The target was a SnoaL-like domain-containing protein from Actinomycetes.

Target sequence: MSENKRTVERYLDGFRKNDHAQILSCLTDDITWTVYGAFKLSGKQAYDEAIDGPGFIQPPTLDLVRMVEQDDVIMAELTGEARRTDGSVMRMSMAEVFVMRGGLIAERRAWVIELKENDHR

Starting nanobody (both chains numbered sequentially, without an antibody scheme): EVQLLESGGGEVQPGGSLRLSCAASGFDFGNPLISWYRQAPGKQREWVSVIEGSGGTEYAESVKGRFTISRDNAKNTLYLQMSSLRAEDTAVYYCAKIVIYWQLYEIYWGQGTLVTVKP

This is the structural model for those sequences.
């Protein structure tokens, strides 16, 4: 498994553990994060502030369906679930592009789709 | 309950300037992200700009260099200073609170304020 894929796996593992230090260690200082249709953020401080979720009970279930790499770009297909403090469950399907630099994530571009009750389980 | 009320919309000539305001109220003021979106007639709503609790800002490429987002925490108010306005900037502008949790997000919308850039 490539160094870049190991970095992305370590990054995803950080989210499963809610480990900010592990997540940030996988990123370049000038990291950019785009969620298409929603927002764009730059830098580790913004990233760290953005990954806290006071409305959720525990780390999400994140399932890596597949990860493919060409040159310095990794594309990942993910599914996930997170439980809110009111007991409701948010389900999602995600496609992500990671542009790597020096074994770290320099750019993350994401398409995140919340799944409705009957959408493609 | 989070409430967001936009104001400051109106008609302006191309190249003109306008300042939008968003009065925010609610029971929880520890919000890291407040944003502007816009929806032109017949188009989908699109992201314009975001400001973080730490003051960091980001902009859509179409407005970068022309729009400036800011916040006044004492007044609990978000601003969008728009300059060098163009016809394609005509839209209903929405203030929004973004709650992010890892790779999930939810958006709480304001009611919108109309900006019209006349030819």
């Amino acid at each position: 498994m490539s160094e870049n894929k190991r970095t992305v796996e370590r990054y995803l593992d950080g989210f499963r553990k809610n480990d900010h230090a592990q997540i940030l260690s996988c990123l370049t200082d000038d990291i950019t994060w785009t969620v298409y249709g929603a927002f764009k953020l730059s830098g580790k401080q913004a990233y760290d502030e953005a990954i806290d979720g006071p409305g959720f009970i525990q780390p999400p279930t994140l399932d890596l369906v597949r990860m493919v790499e060409q040159d310095d770009v990794i594309m990942a297909e993910l599914t996930g679930e997170a439980r809110r403090t009111d007991g409701s469950v948010m389900r999602m399907s995600m496609a992500e592009v990671f542009v790597m630099r020096g074994g770290l994530i320099a750019e993350r571009r994401a398409w995140v789709i919340e799944l409705k009750e009957n959408d493609h389980r | 309950e989070v409430q967001l009320l936009e104001s400051g919309g109106g008609e302006v000539q191309p190249g003109g300037s306008l300042r939008l305001s968003c009065a925010a109220s609610g029971f929880d003021f520890g919000n890291p992200l407040i944003s502007w979106y816009r929806q032109a007639p017949g188009k989908q709503r699109e992201w314009v700009s975001v400001i973080e609790g730490s003051g960091g800002t980001e902009y859509a490429e179409s407005v970068k260099g022309r729009f400036t987002i800011s916040r006044d925490n004492a007044k609990n108010t978000l601003y969008l200073q728009m300059s060098s306005l163009r016809a394609e900037d005509t839209a209903v502008y929405y203030c929004a609170k973004i709650v992010i949790y890892w790779q999930l997000y939810e958006i709480y919308w304001g009611q919108g304020t109309l900006v019209t850039v006349k030819p």

All structures and binding outcomes described here were predicted by computation, not measured.

Round 1 tested I100F+Y105V in the binder's CDR3 loop, whose original contacts were unknown because the starting design could not be placed reliably on the target. When the pair was introduced, predicted binding weakened, and the starting design remained the baseline. The variant had no reliable placement either, so contacts offered no explanation.

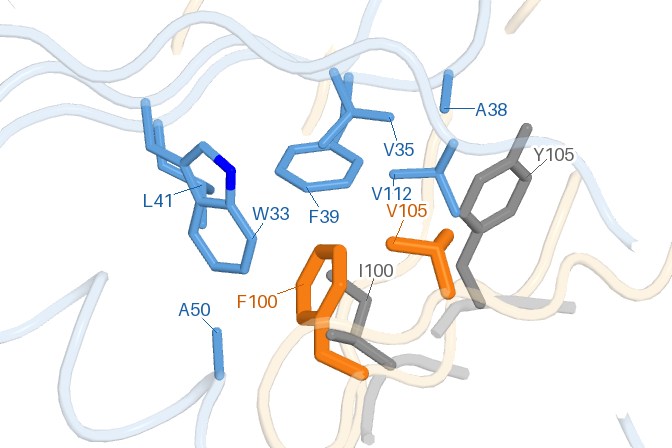
I100F+Y105V near target Trp33, Val35 and Phe39, with old side chains gray, new ones orange and target residues blue. Throughout, dashed lines are the polar contacts of just the one model drawn; only those that persist from model to model count as bonds in the text.

Round 2 made W102S, replacing a CDR3 tryptophan whose contacts were likewise undefined. The predicted interface was better than the baseline's, and the change was kept. The binder now adopted a defined pose, with Ser102 against target Phe15 and Pro60, suggesting that tryptophan had been too bulky there.

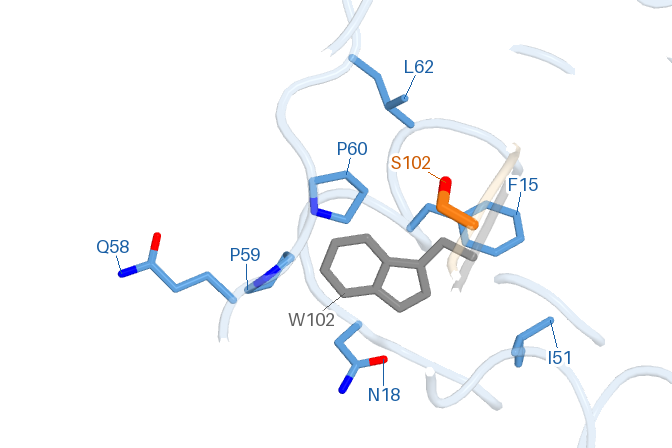
W102S with target Phe15, Ile51 and Pro60.

Round 3 tested Y101N+Q103F in CDR3. Tyr101 had lain along the target loop from Asp52 to Pro60 and touched Ala82, while Gln103 had met target Leu62 and Met94. Relative to the baseline, predicted binding improved, and both changes were carried forward. Asn101 hydrogen-bonded to target Gln58 and the Gly53 backbone, Phe103 reached further target residues including Tyr11, Leu12, Phe15 and Leu78, and binder Ser102 gained hydrogen bonds to the target Ile51 backbone. Either the polar pairing or the filling of a largely hydrophobic pocket could have been responsible.

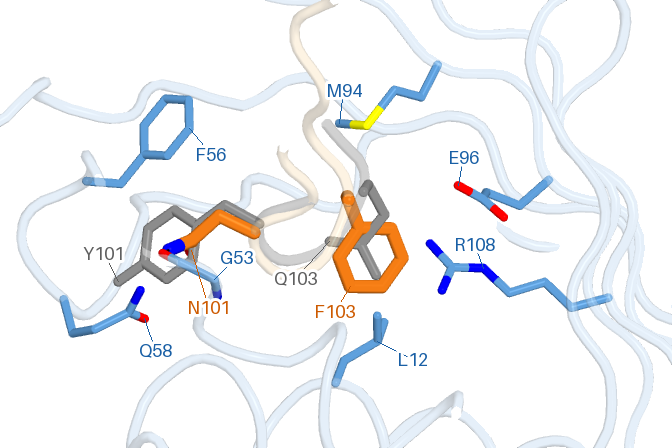
Y101N+Q103F with target Leu12, Gly53, Gln58 and Met94.

Round 4 made E58D in CDR2, where Glu58 had touched target Lys40 and hydrogen-bonded to Ser42. The change left predicted binding essentially unchanged and was not kept. The shorter Asp58 made no stable contact, which suggested that the glutamate's interactions contributed little.

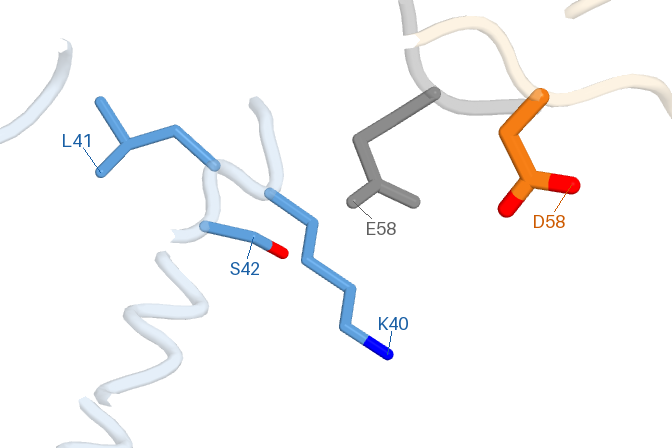
E58D with target Lys40, Leu41 and Ser42.

Round 5 tested I98R+S102R in CDR3. Ile98 had rested on target Phe39, while Ser102 had touched target Phe15 and bonded to the backbone of Ala50 and Ile51. The modelled interface was far worse than the baseline's, and the pair was discarded. No reliable pose remained. Large, charged side chains probably suited these hydrophobic surroundings poorly, although the two effects were not separated.

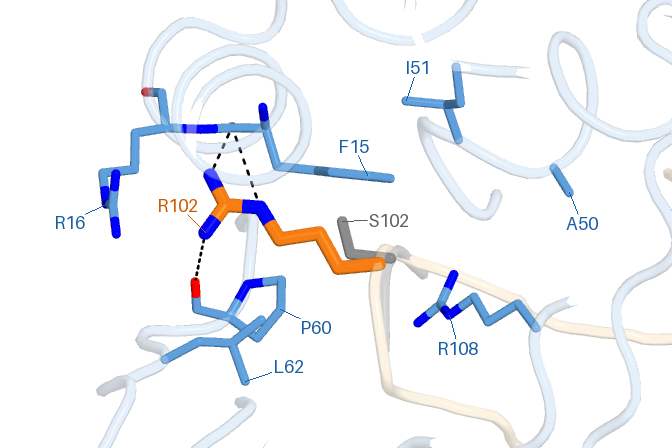
S102R with target Phe15, Ala50 and Ile51.

Round 6 made E52V in CDR2, where Glu52 had lain against target Leu41 and Ala46. Predicted binding improved, and the variant became the baseline. Val52 contacted target Ala46 and Glu49, and binder Gly53 and Ser54 gained hydrogen bonds to that glutamate, although CDR3 lost bonds to target Ala50 and Gly53. Removing a negative charge probably let CDR2 settle beside target Glu49.

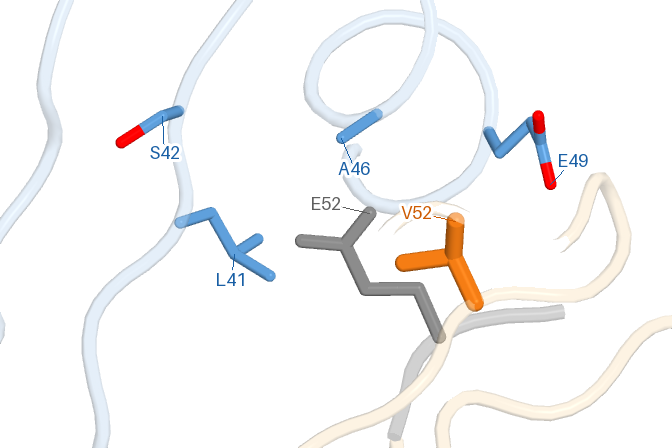
E52V with target Leu41, Ala46 and Glu49.

Round 7 tested V50W+S54D in CDR2. Val50 had touched target Leu41, and Ser54 had hydrogen-bonded to target Gln45 and Glu49. With both changes introduced, predicted binding weakened, and the baseline stood. Asp54 kept only target Gln45, Trp50 met target Lys40, and the binder's framework lost packing against target Ala38 and Phe39. Repulsion from target Glu49 and crowding by the tryptophan were both plausible causes.

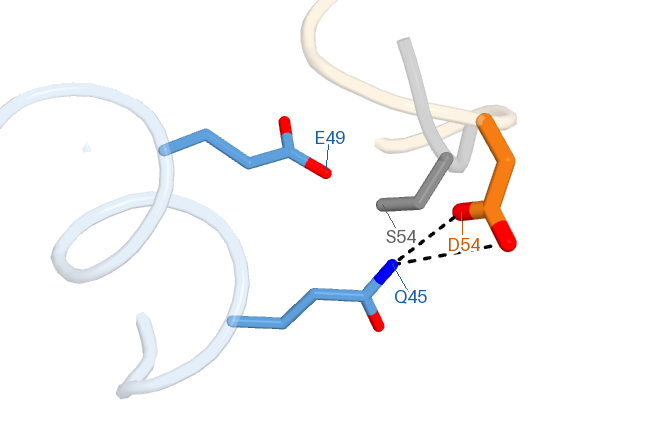
S54D with target Gln45 and Glu49.

Round 8 tested E58L+S102I. Binder Glu58 had lain along target Lys40 to Ser42, and binder Ser102 had contacted target Phe15, Ile51 and Pro60. The computed interface was far worse than the baseline's, and neither change was kept. Both new residues retained those partners, but the hydrogen bond to target Ser42 disappeared, and binder Trp47 and Ile100 lost some packing. Since losing that bond had been tolerated in round 4, bulk at position 102 was the likelier cause.

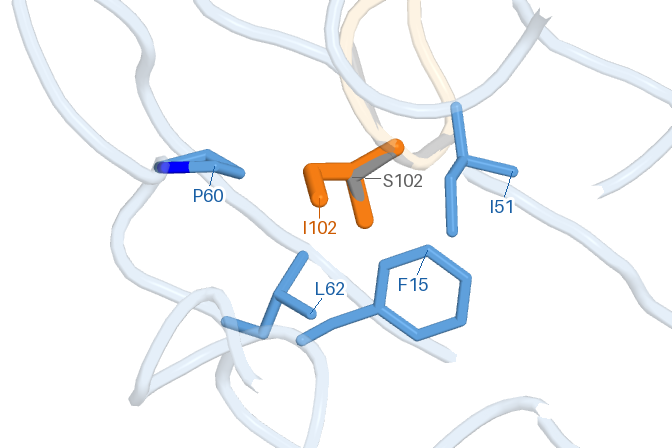
S102I with target Phe15, Ile51, Pro60 and Leu62.

Round 9 made V52M+S54K in CDR2. Val52 had touched target Ala46 and Glu49, and Ser54 had bonded to target Gln45 and Glu49. Predicted binding stayed about level with the baseline, which was retained. Met52 added target Leu41, while Lys54 kept its backbone bond to target Glu49 but lost the side-chain bonds. Both positions appeared to have room for longer residues.

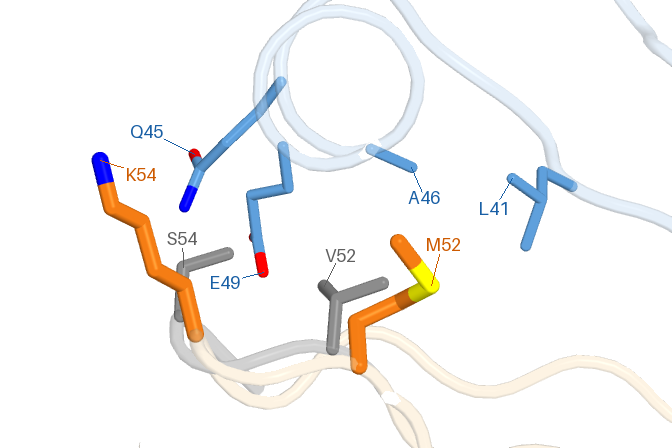
V52M+S54K with target Leu41, Gln45, Ala46 and Glu49.

Round 10 tested S54R+L104F, replacing the same serine and a CDR3 leucine that had touched target Met90 and Met92. Introducing the pair left predicted binding essentially unchanged, and it was set aside. Phe104 spread onto target Pro60, Leu62 and Gly80 to Ala82, whereas Arg54 only grazed target Glu49 and binder Gly53 lost its bond there. The extra packing may have added little or been offset in CDR2.

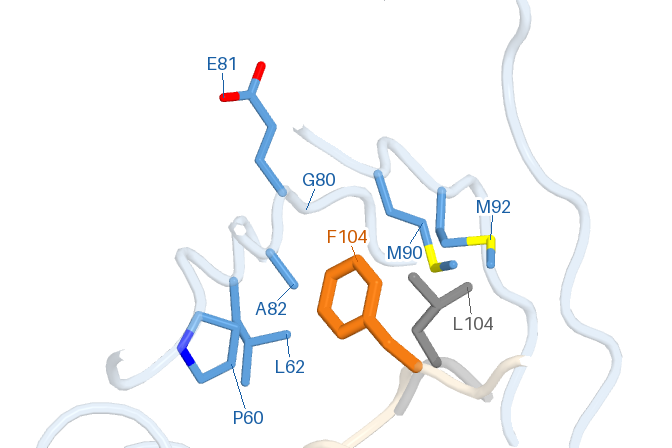
L104F with target Pro60, Leu62, Ala82, Met90 and Met92.

Round 11 made G53L+S54N in CDR2, where both old residues had hydrogen-bonded to target Glu49. The predicted interface was about equal to the baseline's, and the pair was not adopted. Leu53 and Asn54 preserved those bonds, which ran largely through the binder's backbone and so probably tolerated different side chains.

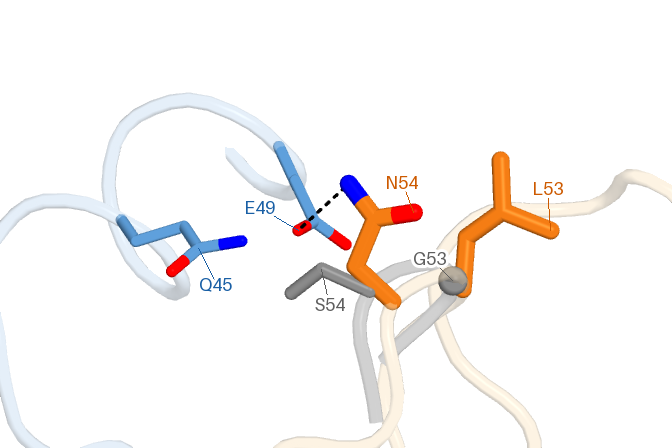
G53L+S54N with target Gln45 and Glu49.

Round 12 tested G53I+L104A. Binder Gly53 had bonded to target Glu49, and binder Leu104 had rested on target Met90 and Met92. Relative to the baseline, predicted binding improved, and both changes were kept. Ile53 retained the backbone bond, and Ala104 touched target Phe56 and Met92. The contacts did not explain the gain, and neither change could be credited alone.

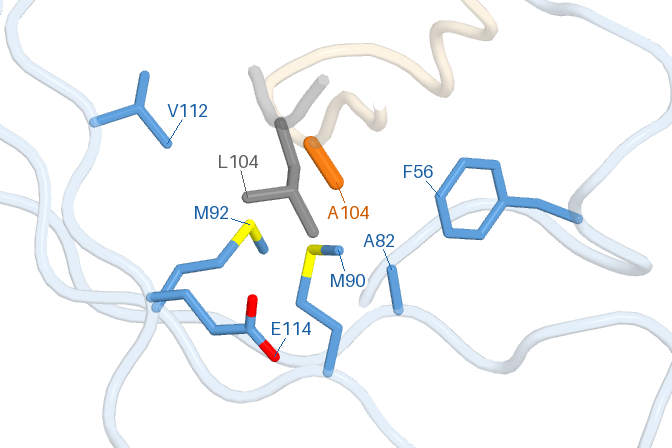
L104A with target Phe56, Met90 and Met92.

Round 13 made F29V+I98L. Phe29 in CDR1 had made no lasting target contact, while binder Ile98 had touched target Phe39. When the pair was introduced, predicted binding improved, giving a new baseline. Val29 stayed off the interface and Leu98 stayed on target Phe39, but binder Val99 reached target Pro54, and the CDR3 hydrogen bonds to target Ala50 and Gly53 returned. Either change may have helped seat the loop.

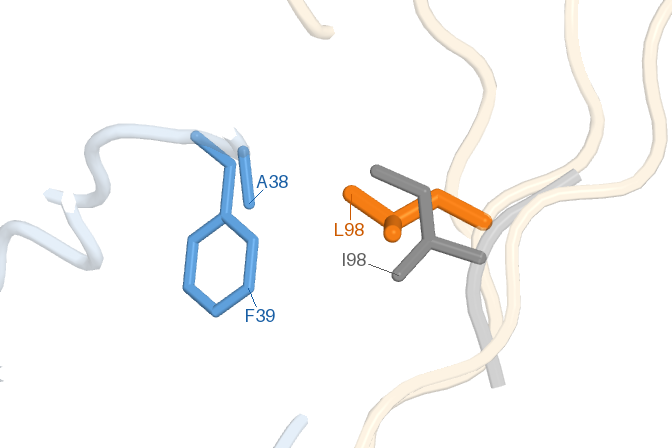
I98L with target Ala38 and Phe39.

Round 14 tested S54Y+N101Q. Binder Ser54 had contacted target Gln45 and Glu49, while binder Asn101 had touched target Asp52 and Phe56 and bonded to the target Gly53 backbone. The modelled interface was far worse than the baseline's, and the pair was dropped. Gln101 kept the packing but lost the bond, and binder Ser102 lost a bond to target Ile51. Tyr54 still bonded to target Glu49, though only through its backbone. Because position 54 had accepted large residues before, the longer amide at 101 was the stronger suspect.

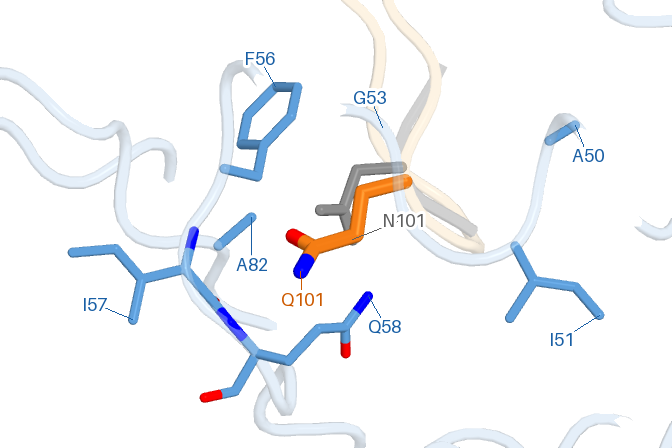
N101Q with target Ile51, Gly53 and Phe56.

Round 15 made I100L in CDR3. Ile100 had sat against target Trp33, Phe39 and Ala50, pairing its backbone with target Gly53. Predicted binding deteriorated, and the baseline was retained. Leu100 no longer reached target Trp33, and its neighbours Val99 and Asn101 lost their interactions with target Gly53. As the two side chains are equal in size, isoleucine's branching probably fitted the site better.

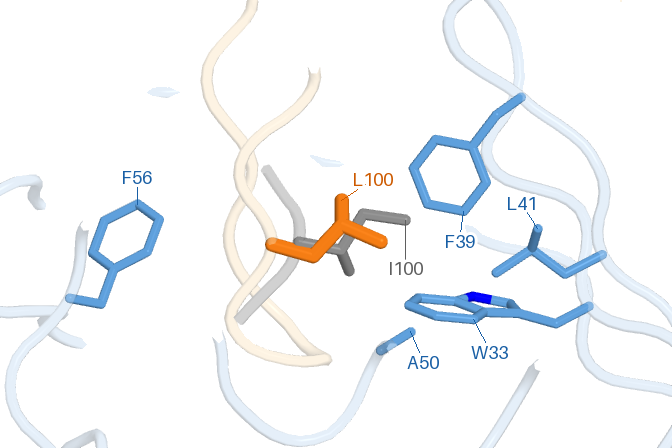
I100L with target Trp33, Phe39 and Ala50.

Round 16 tested I100F+N101K, replacing the same isoleucine and the asparagine that had bonded to target Gly53. With these changes, predicted binding weakened greatly, and neither was kept. Phe100 retained the isoleucine's partners, but Lys101 lacked the asparagine's bond, binder Ser102 lost its bond to target Ala50, and binder Val99 left target Gly53 and Pro54. One or both larger side chains probably displaced CDR3.

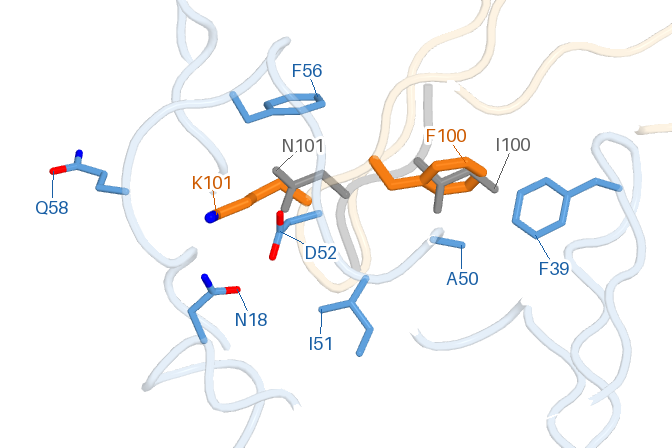
I100F+N101K with target Phe39, Ala50, Asp52 and Phe56.

Round 17 made I53P+F103Y. Binder Ile53 had touched and bonded to target Glu49, and binder Phe103 had by then rested only on target Leu62 and Met94. The predicted interface was worse than the baseline's, and the pair was not adopted. Pro53, which has no backbone amide hydrogen, lost the bond, as did binder Asn101 with target Gly53. Tyr103 added target Leu12, Phe15, Glu96 and Arg108. The lost bonds or the burial of a hydroxyl may have outweighed this wider contact.

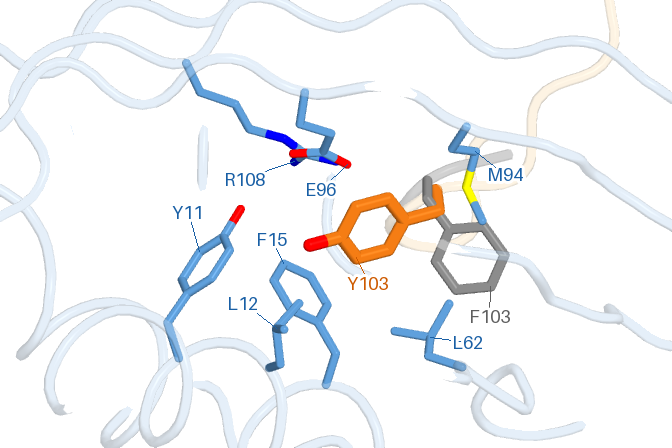
F103Y with target Phe15, Leu62, Met94, Glu96 and Arg108.

The best design was that of round 13, which carried F29V+E52V+G53I+I98L+Y101N+W102S+Q103F+L104A. Its interface was modelled with confidence, and it was predicted to bind far better than the starting nanobody.

Final sequence: EVQLLESGGGEVQPGGSLRLSCAASGFDVGNPLISWYRQAPGKQREWVSVIVISGGTEYAESVKGRFTISRDNAKNTLYLQMSSLRAEDTAVYYCAKLVINSFAYEIYWGQGTLVTVKP

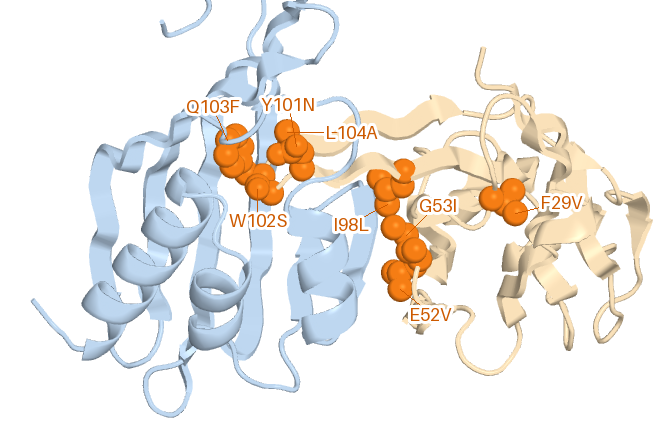
The final complex, with the target pale blue, the binder pale orange and side chains that differ from the start as orange spheres.

Overall, the predictions favored a binder whose CDR3 hydrogen-bonded to the target backbone from Ala50 to Gly53, with hydrophobic packing on either side. Single changes supported a small serine at binder position 102 and isoleucine at 100, against target Trp33 and Phe39. Paired changes pointed less directly to leucine at 98, the short amide of asparagine at 101, phenylalanine at 103 and alanine at 104. In CDR2, the predictions favored an uncharged, hydrophobic residue at 52 and a backbone at 53 and 54 free to bond to target Glu49. Retained binder residues completed the interface, including Trp47 and Tyr105 on target Ala38 and Phe39, and Glu106 in a salt bridge with target Arg84.

The predictions disfavored bulk at binder position 102 and leucine at 100. On the evidence of paired changes only, they also argued against glutamine or lysine at 101, phenylalanine at 100, arginine at 98, tryptophan at 50, proline at 53 and aspartate at 54. Larger side chains that reached more of the target did not reliably improve predicted binding, and a close fit of CDR3 appeared to matter more.